Designing a minibinder against the Actinomadura peptidase inhibitor family I36 protein

The target is a peptidase inhibitor family I36 protein from Actinomadura, with the sequence: MTATMGAAPPVGAPSAPATFPSVPAKYYGNADDIPKCRPGHVCATVAYGGKYRVFDFYRYGTYGLSDWHGRGKVVNEQAGGAAARVDDRSGAETACVAAGTALTDVNWDRAGRIRLTTARC

The starting design is an 87-residue minibinder: MSERLREQARVMFSAMDENARPPKGNREEVRREKRELLEAGRKSLREFVEALEEDGPSVEGASEEDLREFKRLLEERFRRFEAAVAA

The two are predicted to dock like this:
Amino acid sequence: MTATMGAAPPVGAPSAPATFPSVPAKYYGNADDIPKCRPGHVCATVAYGGKYRVFDFYRYGTYGLSDWHGRGKVVNEQAGGAAARVDDRSGAETACVAAGTALTDVNWDRAGRIRLTTARC
Amino acid sequence: MSERLREQARVMFSAMDENARPPKGNREEVRREKRELLEAGRKSLREFVEALEEDGPSVEGASEEDLREFKRLLEERFRRFEAAVAA
Repeated sequence: MTATMGAAPPVGAPSAPATFPSVPAKYYGNADDIPKCRPGHVCATVAYGGKYRVFDFYRYGTYGLSDWHGRGKVVNEQAGGAAARVDDRSGAETACVAAGTALTDVNWDRAGRIRLTTARC
Repeated sequence: MSERLREQARVMFSAMDENARPPKGNREEVRREKRELLEAGRKSLREFVEALEEDGPSVEGASEEDLREFKRLLEERFRRFEAAVAA
């Protein structure tokens, strides 16, 4: 008897989620192992390959998202009211995460950008 | 080039355009910001291309020819981005 994992058929899954420009990122196999977002940073979590990839943004600017899919989180630990904004692929803002807050159910399927801005939500 | 790859390229190119805008600061801050941006951008391009080569044809549903063309467009566009940041 073969013990087969109940693997879903390959669905043309894209390459691993990435950003332009690059930011530090790490994989975690268990959500409970994801460390607290650092003060002054924005941390975004995206599922990939049965793990979570957590991206660590620490400079104001615009970050293009490549191959982000599924549900995840944005945690905004920035100071001074600085916002973390999620835009769809047309460039329209779909979420604004205020400093000191988090958005725990972000749909990455149509997301195109994350922006770290000094302007408040 | 497949429709999916075209959309990915569009997202990347838009991010390049947004990041090519001049940074604020004194001369040293501007020089440092440009250097760091180019380093982070080169890393992004390298990682993206490597991921595509590893999984591209079987994952994206794109032909090997489509992937080569996509890589060429990315590299060409990135050279323009480098020039814009350096100016």

Nothing here has been measured, and every structure and every effect on binding is a model's prediction.

Were the binder to take on F48G, the predicted result would be a large loss of binding. F48, in helix 2, only grazes the target's S66, yet with glycine there the binder has no reliable modelled placement on the target. So faint a contact does not explain the loss. The ring may support the binder's own helical bundle, and glycine also tends to loosen a helix. The starting design remains the reference, the design each variant is built on and compared with.

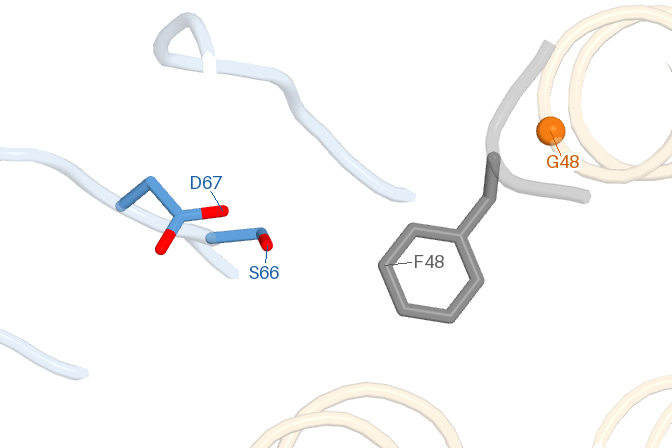
F48G near the target's S66 and D67, with the old side chain in gray, the new one in orange and the target's residues in blue. The close-ups each come from a single predicted structure, whose polar contacts are dashed; the text counts only contacts that most of the models share.

The E47D+L52I+F81Y variant looks like a step backward in predicted binding. In helix 2, D47 gives up the light touch of E47 on the target's S22, and position 52 has no lasting target contact either way. In helix 3, F81 lies against the target's F20, whereas Y81 does not. The binder's E7 and K43 also stop packing on the target's R89 and S22, respectively. An added hydroxyl may suit the nonpolar surroundings of F20 poorly, but no single edit can be blamed, and none is kept.

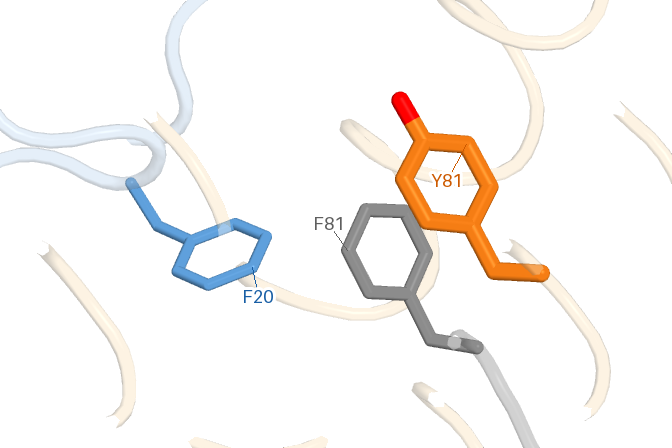
F81Y, shown with the target's F20.

Consider G41R, which is predicted to worsen binding sharply. G41, in helix 2, just brushes the target's F20 and P21, and with arginine in its place no dependable complex emerges. A long, charged side chain probably cannot fit where the helix comes so close to these nonpolar rings. The reference keeps glycine.

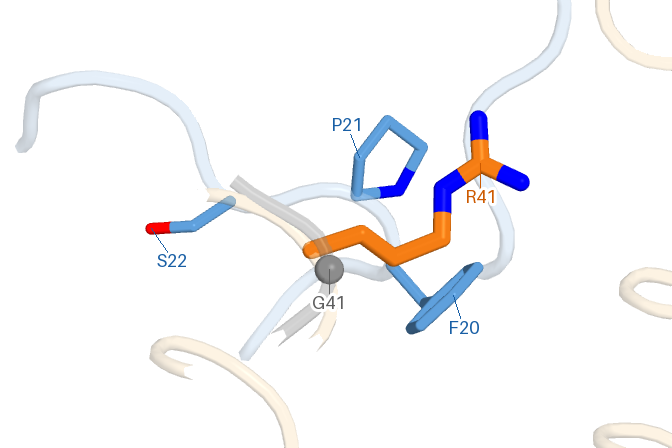
G41R laid onto the earlier design's pose, with the target's F20, P21 and S22.

The computed verdict on G41S is greatly improved binding. Serine turns the glancing contact of glycine into packing on the target's F20. The binder's N19 also settles against the target's T62, although L37 leaves the target's P21 and F81 leaves its F20. Serine seems small enough to fill a gap that arginine would overfill, and it may steady the helix as well. This variant becomes the reference.

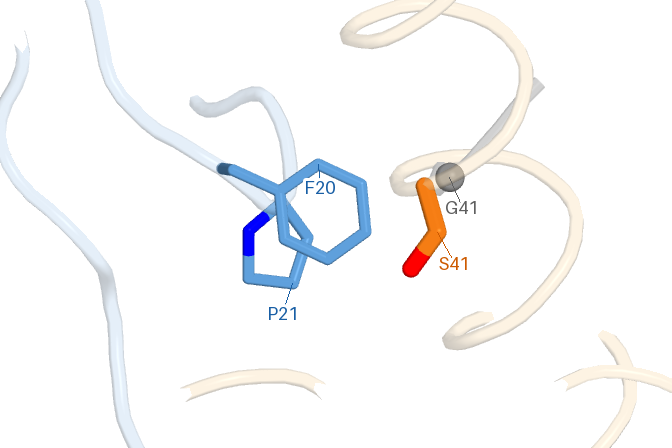
G41S, shown with the target's F20 and P21.

The predicted effect of A15V on binding, judged against the reference, is an improvement. In helix 1, A15 packs only on the target's F20, while valine also reaches its T62 and R113. The added methyl groups plausibly fill the space between these strand residues. Nearby, the binder's V11 trades the target's G64 and L65 for R89, and Q8 loses its hydrogen bond to the target's D67. A15V is carried forward alongside G41S.

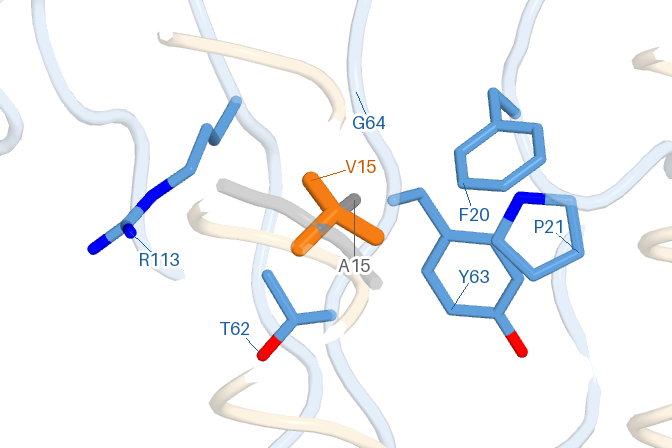
A15V, shown with the target's F20, P21, T62, Y63, G64 and R113.

With S44T, the model would expect a loss of binding. S44, in helix 2, hydrogen-bonds to the backbone of the target's T19 and S22 and packs on its F20, P21 and S22. Threonine preserves the hydrogen bonds but packs only on F20, and the binder's F78 comes away from that ring. A branch so near the backbone may keep the helix from seating closely. The edit is dropped.

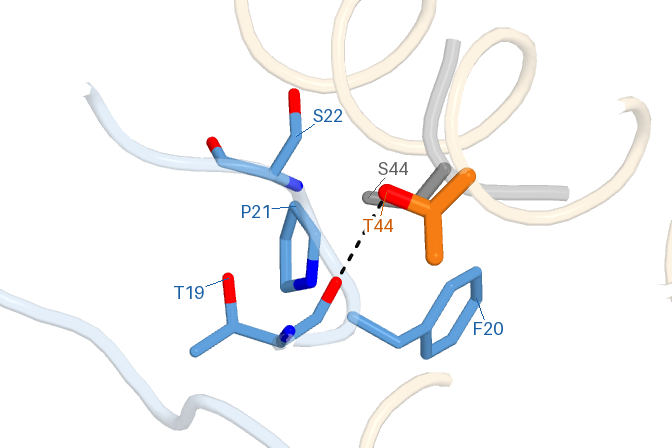
S44T, shown with the target's T19, F20, P21 and S22.

The E33W variant looks like a wash in the predictions. E33, in helix 2, is only in faint contact with the target's R59. Tryptophan packs on that arginine and hydrogen-bonds to the backbone of the target's Y60, which the binder's P23 now meets too. The binder's A40 gains a backbone hydrogen bond to the target's S22, while K43 stops packing there. The added contacts bring no net benefit, perhaps because they lie at the rim of the interface, and E33 stays.

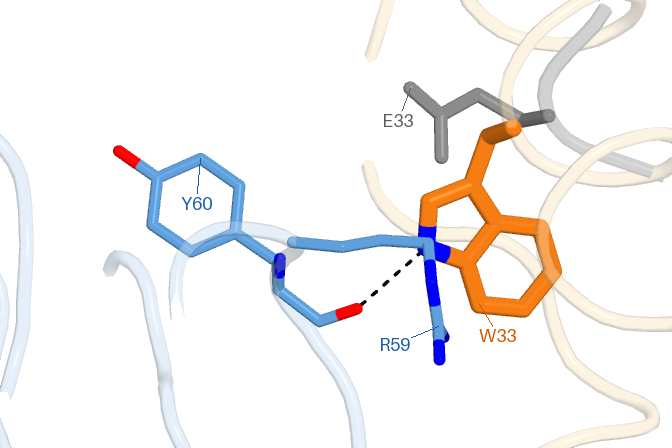
E33W, shown with the target's R59 and Y60.

Consider E33H, which is expected to leave binding about where it is. Histidine exchanges a marginal contact with the target's R59 for an equally marginal one with its Y60. The negative charge at binder position 33 appears dispensable, and the reference is unchanged.

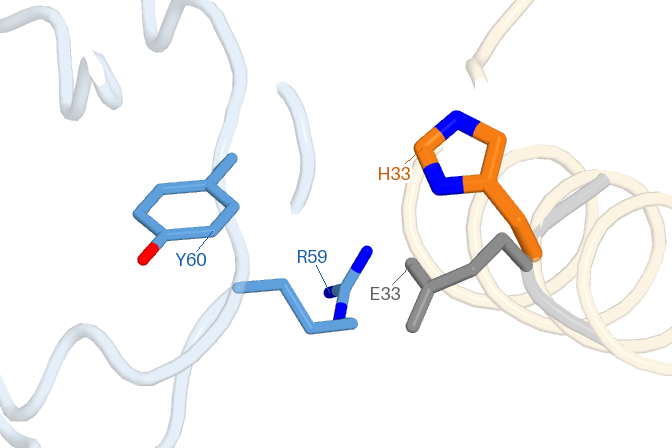
E33H, shown with the target's R59 and Y60.

The modelled verdict on V11I+S44N+D55Y is essentially unchanged binding. In helix 1, I11 keeps valine's contact with the target's R89 and extends to its G112. N44 still hydrogen-bonds to the target's T19 and S22, but packs on T19 and F20 where serine covers F20, P21 and S22. Further along helix 2, Y55 rests on the target's P9, whereas D55 has no stable partner on the target. Gains and losses may cancel, or each edit may matter little. None is adopted.

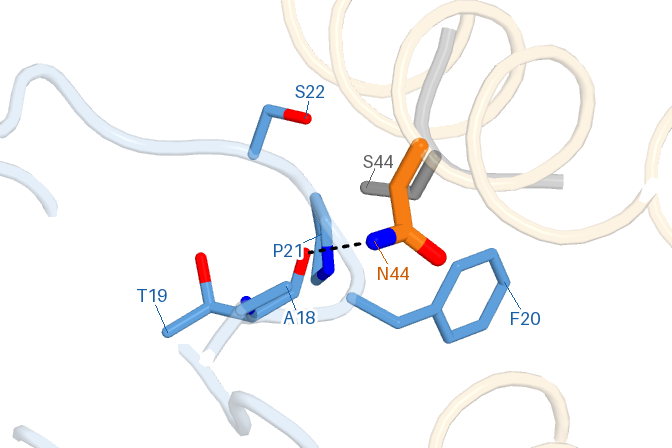
S44N, shown with the target's A18, T19, F20, P21 and S22.

The computed effect of E7R on binding, relative to the reference, is a large reduction. E7, in helix 1, lies against the target's R89, and R7 finds no lasting target contact. The binder's V11 moves from R89 to the target's G64. In helix 2, A40 and K43 lose contacts with the target's S22, although S44 gains a hydrogen bond to it. Repulsion between the two arginines is a likely cause of this rearrangement. E7 is retained.

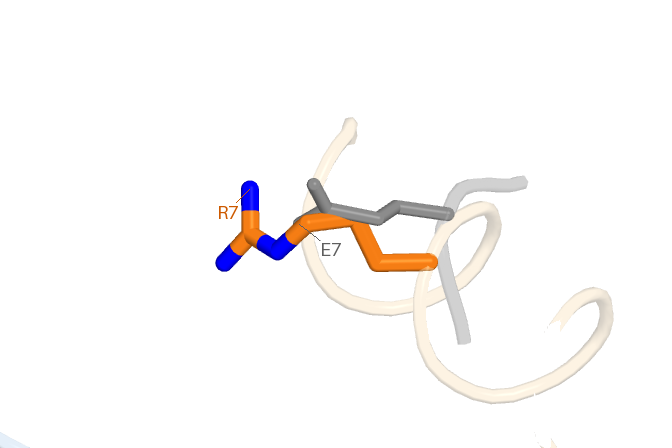
E7R, with the old binder laid onto the new pose and no target residue close enough to be drawn.

Were M16F introduced, predicted binding would fall. M16, in helix 1, packs on the target's F20, but phenylalanine holds no consistent contact with the target. The binder's S41 also loses F20, K43 stops packing on the target's S22, and S44 loses its hydrogen bond to the target's T19 backbone. Flexible methionine can probably mold itself around F20 in a way that a rigid ring cannot. The reference keeps M16.

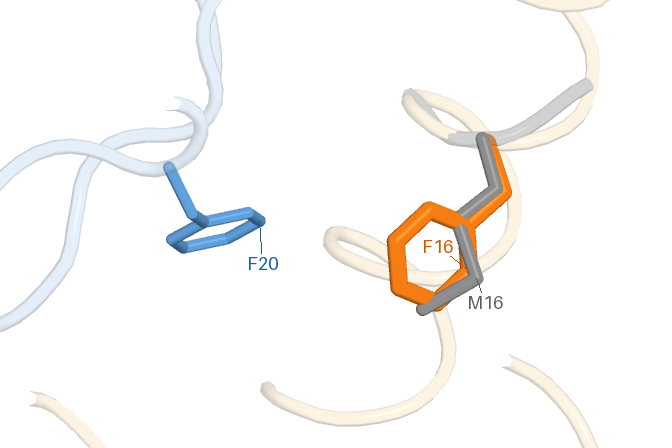
M16F, shown with the target's F20.

The E33D variant comes out about level with the reference in modelled binding. Aspartate forms a salt bridge with the target's R59, which glutamate hardly reaches. An ion pair exposed to water often yields little net gain, which may be the case here. The edit is not kept.

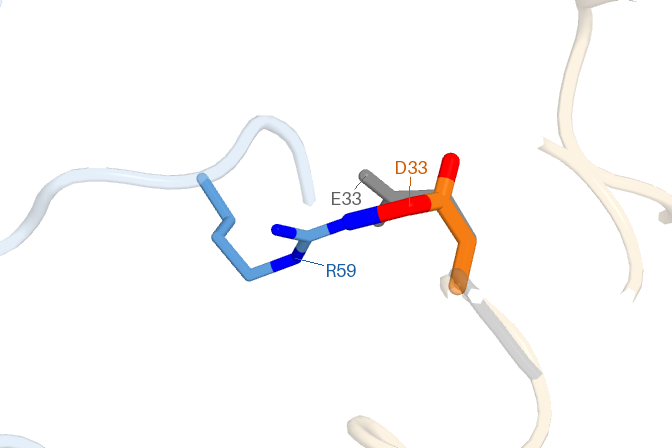
E33D, shown with the target's R59.

Consider V11I+S44G+D55Q, which is predicted to improve binding. I11 again adds the target's G112 to its contact with R89. G44 gives up serine's hydrogen bonds and packing, and only skims the target's T19, F20 and S22. Q55, unlike aspartate, engages the target, with hydrogen bonds to the A13 backbone and to S15. The binder's Q8 and E47 also gain hydrogen bonds, to the target's R89 and S22 respectively.

Since V11I also appears in the neutral V11I+S44N+D55Y variant, the choices at 44 and 55 presumably make the difference between the two. Glycine may let helix 2 settle while glutamine ties it to a target loop, but neither edit is tested alone. All three enter the reference.

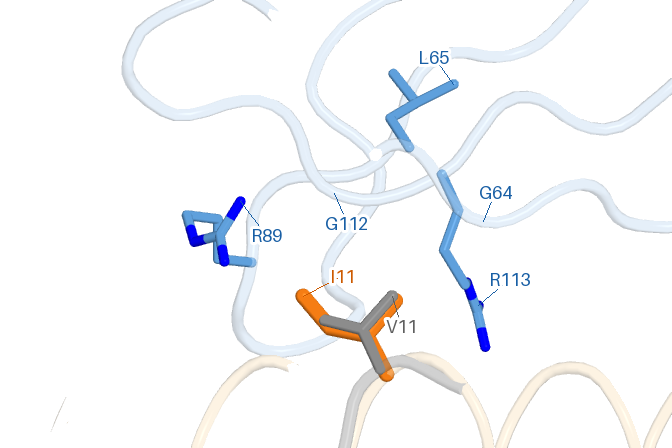
V11I, shown with the target's G64, L65, R89, G112 and R113.

The predicted verdict on E7Q is little change in binding. In the current reference, E7 both packs on the target's R89 and forms a salt bridge with it, and glutamine retains only the packing. Taken with E7R, this suggests that avoiding a positive charge here matters more than supplying a negative one. E7 stays.

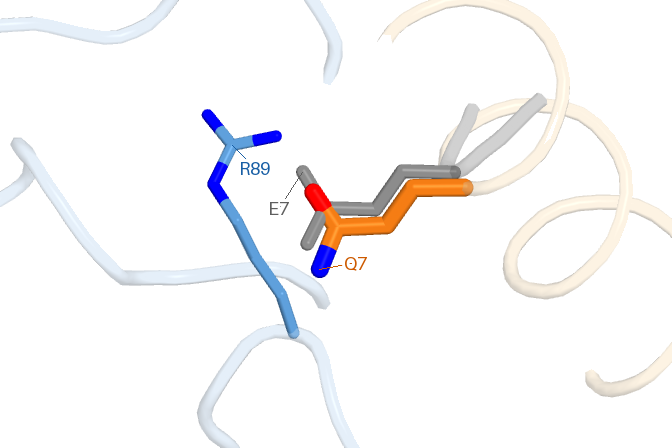
E7Q, shown with the target's R89.

The expected effect of S14Q on binding, judged against the reference, is neutral. S14, in helix 1, hydrogen-bonds to the target's R113, which glutamine merely brushes. The binder's V15 also stops packing on R113, and Q8 loses its hydrogen bond to the target's R89. The contacts do not explain why these losses cost so little. Serine is retained.

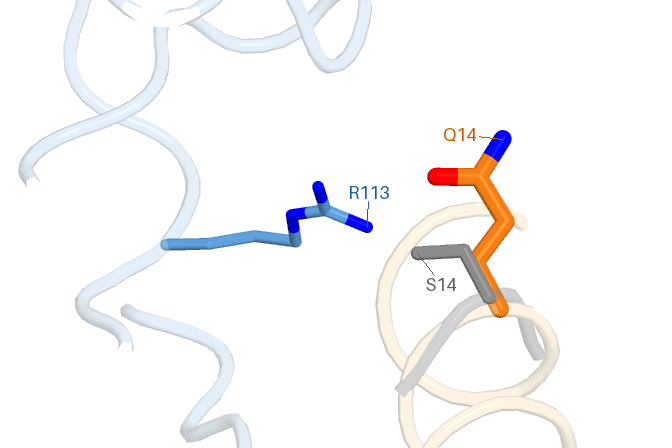
S14Q, shown with the target's R113.

Were the binder to take on K43L+L45F+Q55Y, all in helix 2, computed binding would stay about the same. L43 packs on the target's S22 without lysine's hydrogen bond, and F45 packs on the target's F20 as leucine does. Y55 lies against the target's S15 in place of glutamine's hydrogen bonds to A13 and S15. The binder's E47 loses its bond to S22, while E33 gains a salt bridge and a backbone hydrogen bond with the target's R59. Packing and these new bonds may offset the lost ones. The set is not carried forward.

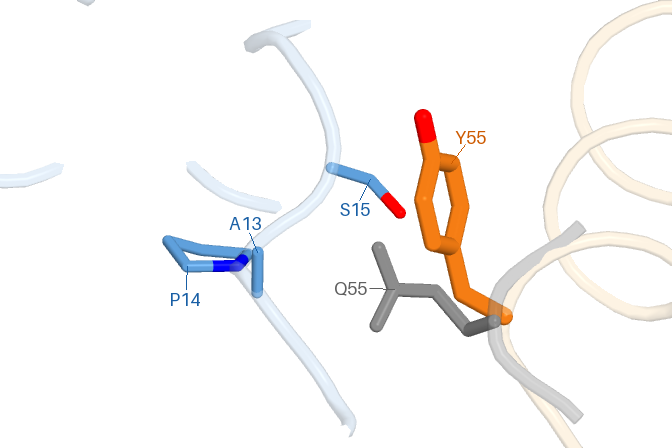
Q55Y, shown with the target's A13, P14 and S15.

The S41N variant looks like a large step backward in predicted binding. Asparagine packs on the target's F20 and P21 just as serine does in the reference, but the binder's F78 loses its contact with F20. That modest change hardly accounts for the size of the drop. The results with glycine, serine and arginine suggest a tight space, where an amide may be too bulky or too polar to bury. S41 stays.

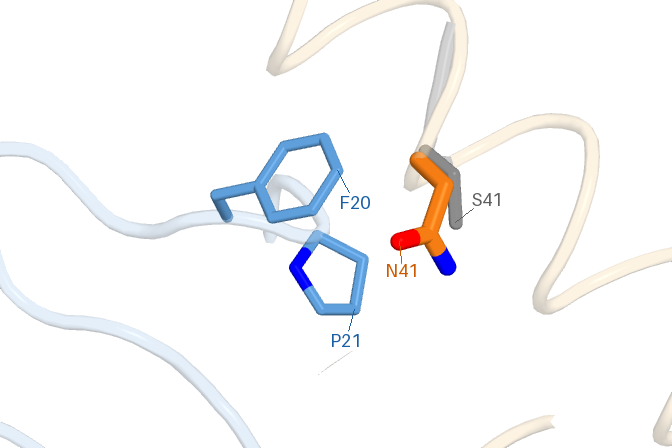
S41N, shown with the target's F20 and P21.

Consider E18D+E36R+G44Q, which the model expects to weaken binding. In helix 1, D18 keeps glutamate's packing on the target's T62 and adds a hydrogen bond to it and a salt bridge to the target's R113. In helix 2, R36 still packs on the target's R59 but replaces a salt bridge with adjacent positive charges. Q44 presses on the target's T19 and F20, which glycine only skims.

The binder's K43 packing and E47 hydrogen bond at the target's S22 disappear, as does the bond from Q55 to the target's S15. Meanwhile, the binder's E33 pairs with R59 and A40 gains a backbone hydrogen bond to S22. Repulsion at 36 and crowding at 44 are both plausible causes and cannot be separated. None of the edits is kept.

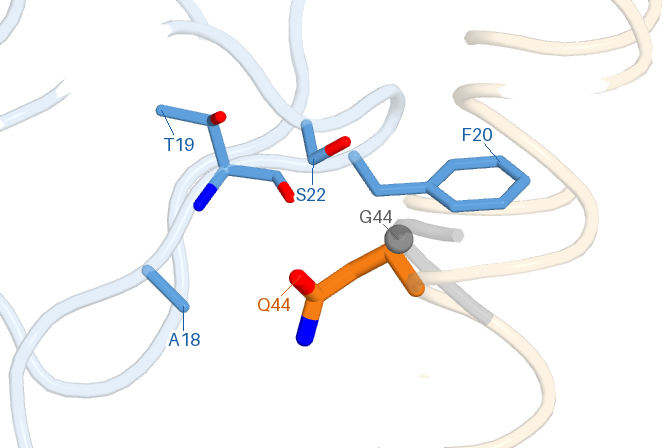
G44Q, shown with the target's A18, T19, F20 and S22.

The computed verdict on E33T is no appreciable change in binding. Threonine loses even the slight contact that E33 has with the target's R59. Like tryptophan, histidine and aspartate, it points to a position that contributes little, and the reference stands.

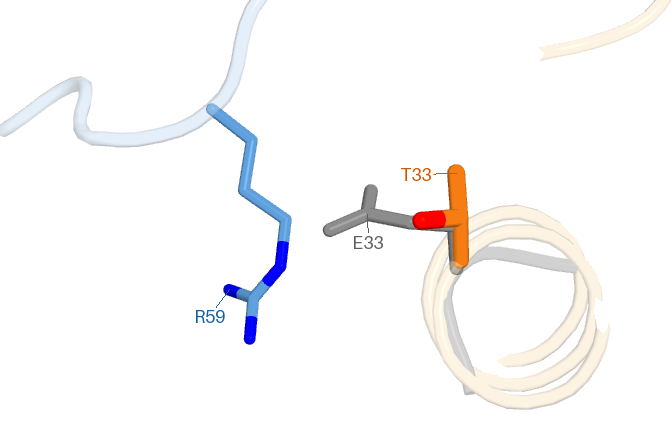
E33T, shown with the target's R59.

The best design overall carries V11I+A15V+G41S+S44G+D55Q. It has a confidently modelled interface and is predicted to bind far better than the starting design. Its sequence is: MSERLREQARIMFSVMDENARPPKGNREEVRREKRELLEASRKGLREFVEALEEQGPSVEGASEEDLREFKRLLEERFRRFEAAVAA

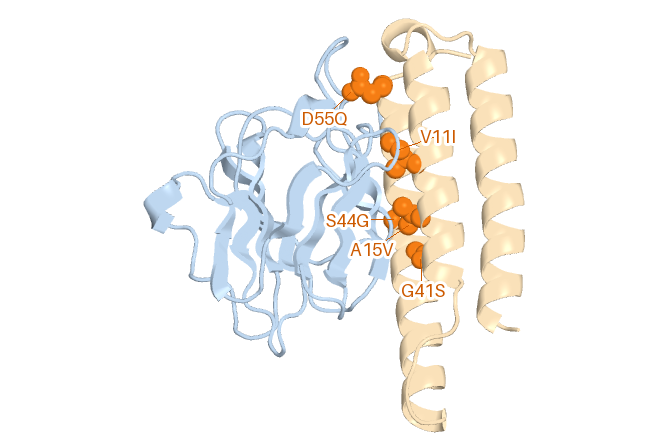
The whole final complex, with the target in pale blue, the binder in pale orange and the side chains that differ from the start as orange spheres.

The predictions favor a binder that closely surrounds the target's F20, using M12, V15 and M16 from helix 1, S41 and L45 from helix 2, and F78 from helix 3. Fit appears to count for more than bulk. Position 41 does best with serine and poorly with asparagine or arginine, position 15 prefers valine to alanine, and position 16 prefers methionine to phenylalanine. At position 44, threonine is unfavorable, while glycine works in combination with I11 and Q55. F48 is best kept despite its slight contact with the target.

Around this center, the favored design lays I11 against the target's R89 and G112 and N19 against its T62. The binder's A40, K43 and E47 hydrogen-bond to the target's S22, and Q55 to its A13 and S15, though some of these bonds appear replaceable. Near the target's arginines, the predictions favor avoiding positive charge: glutamate or glutamine at position 7, facing R89, and, less certainly, glutamate at position 36, facing R59. Position 33 tolerates every residue tried and position 14 accepts glutamine, with no predicted gain from either.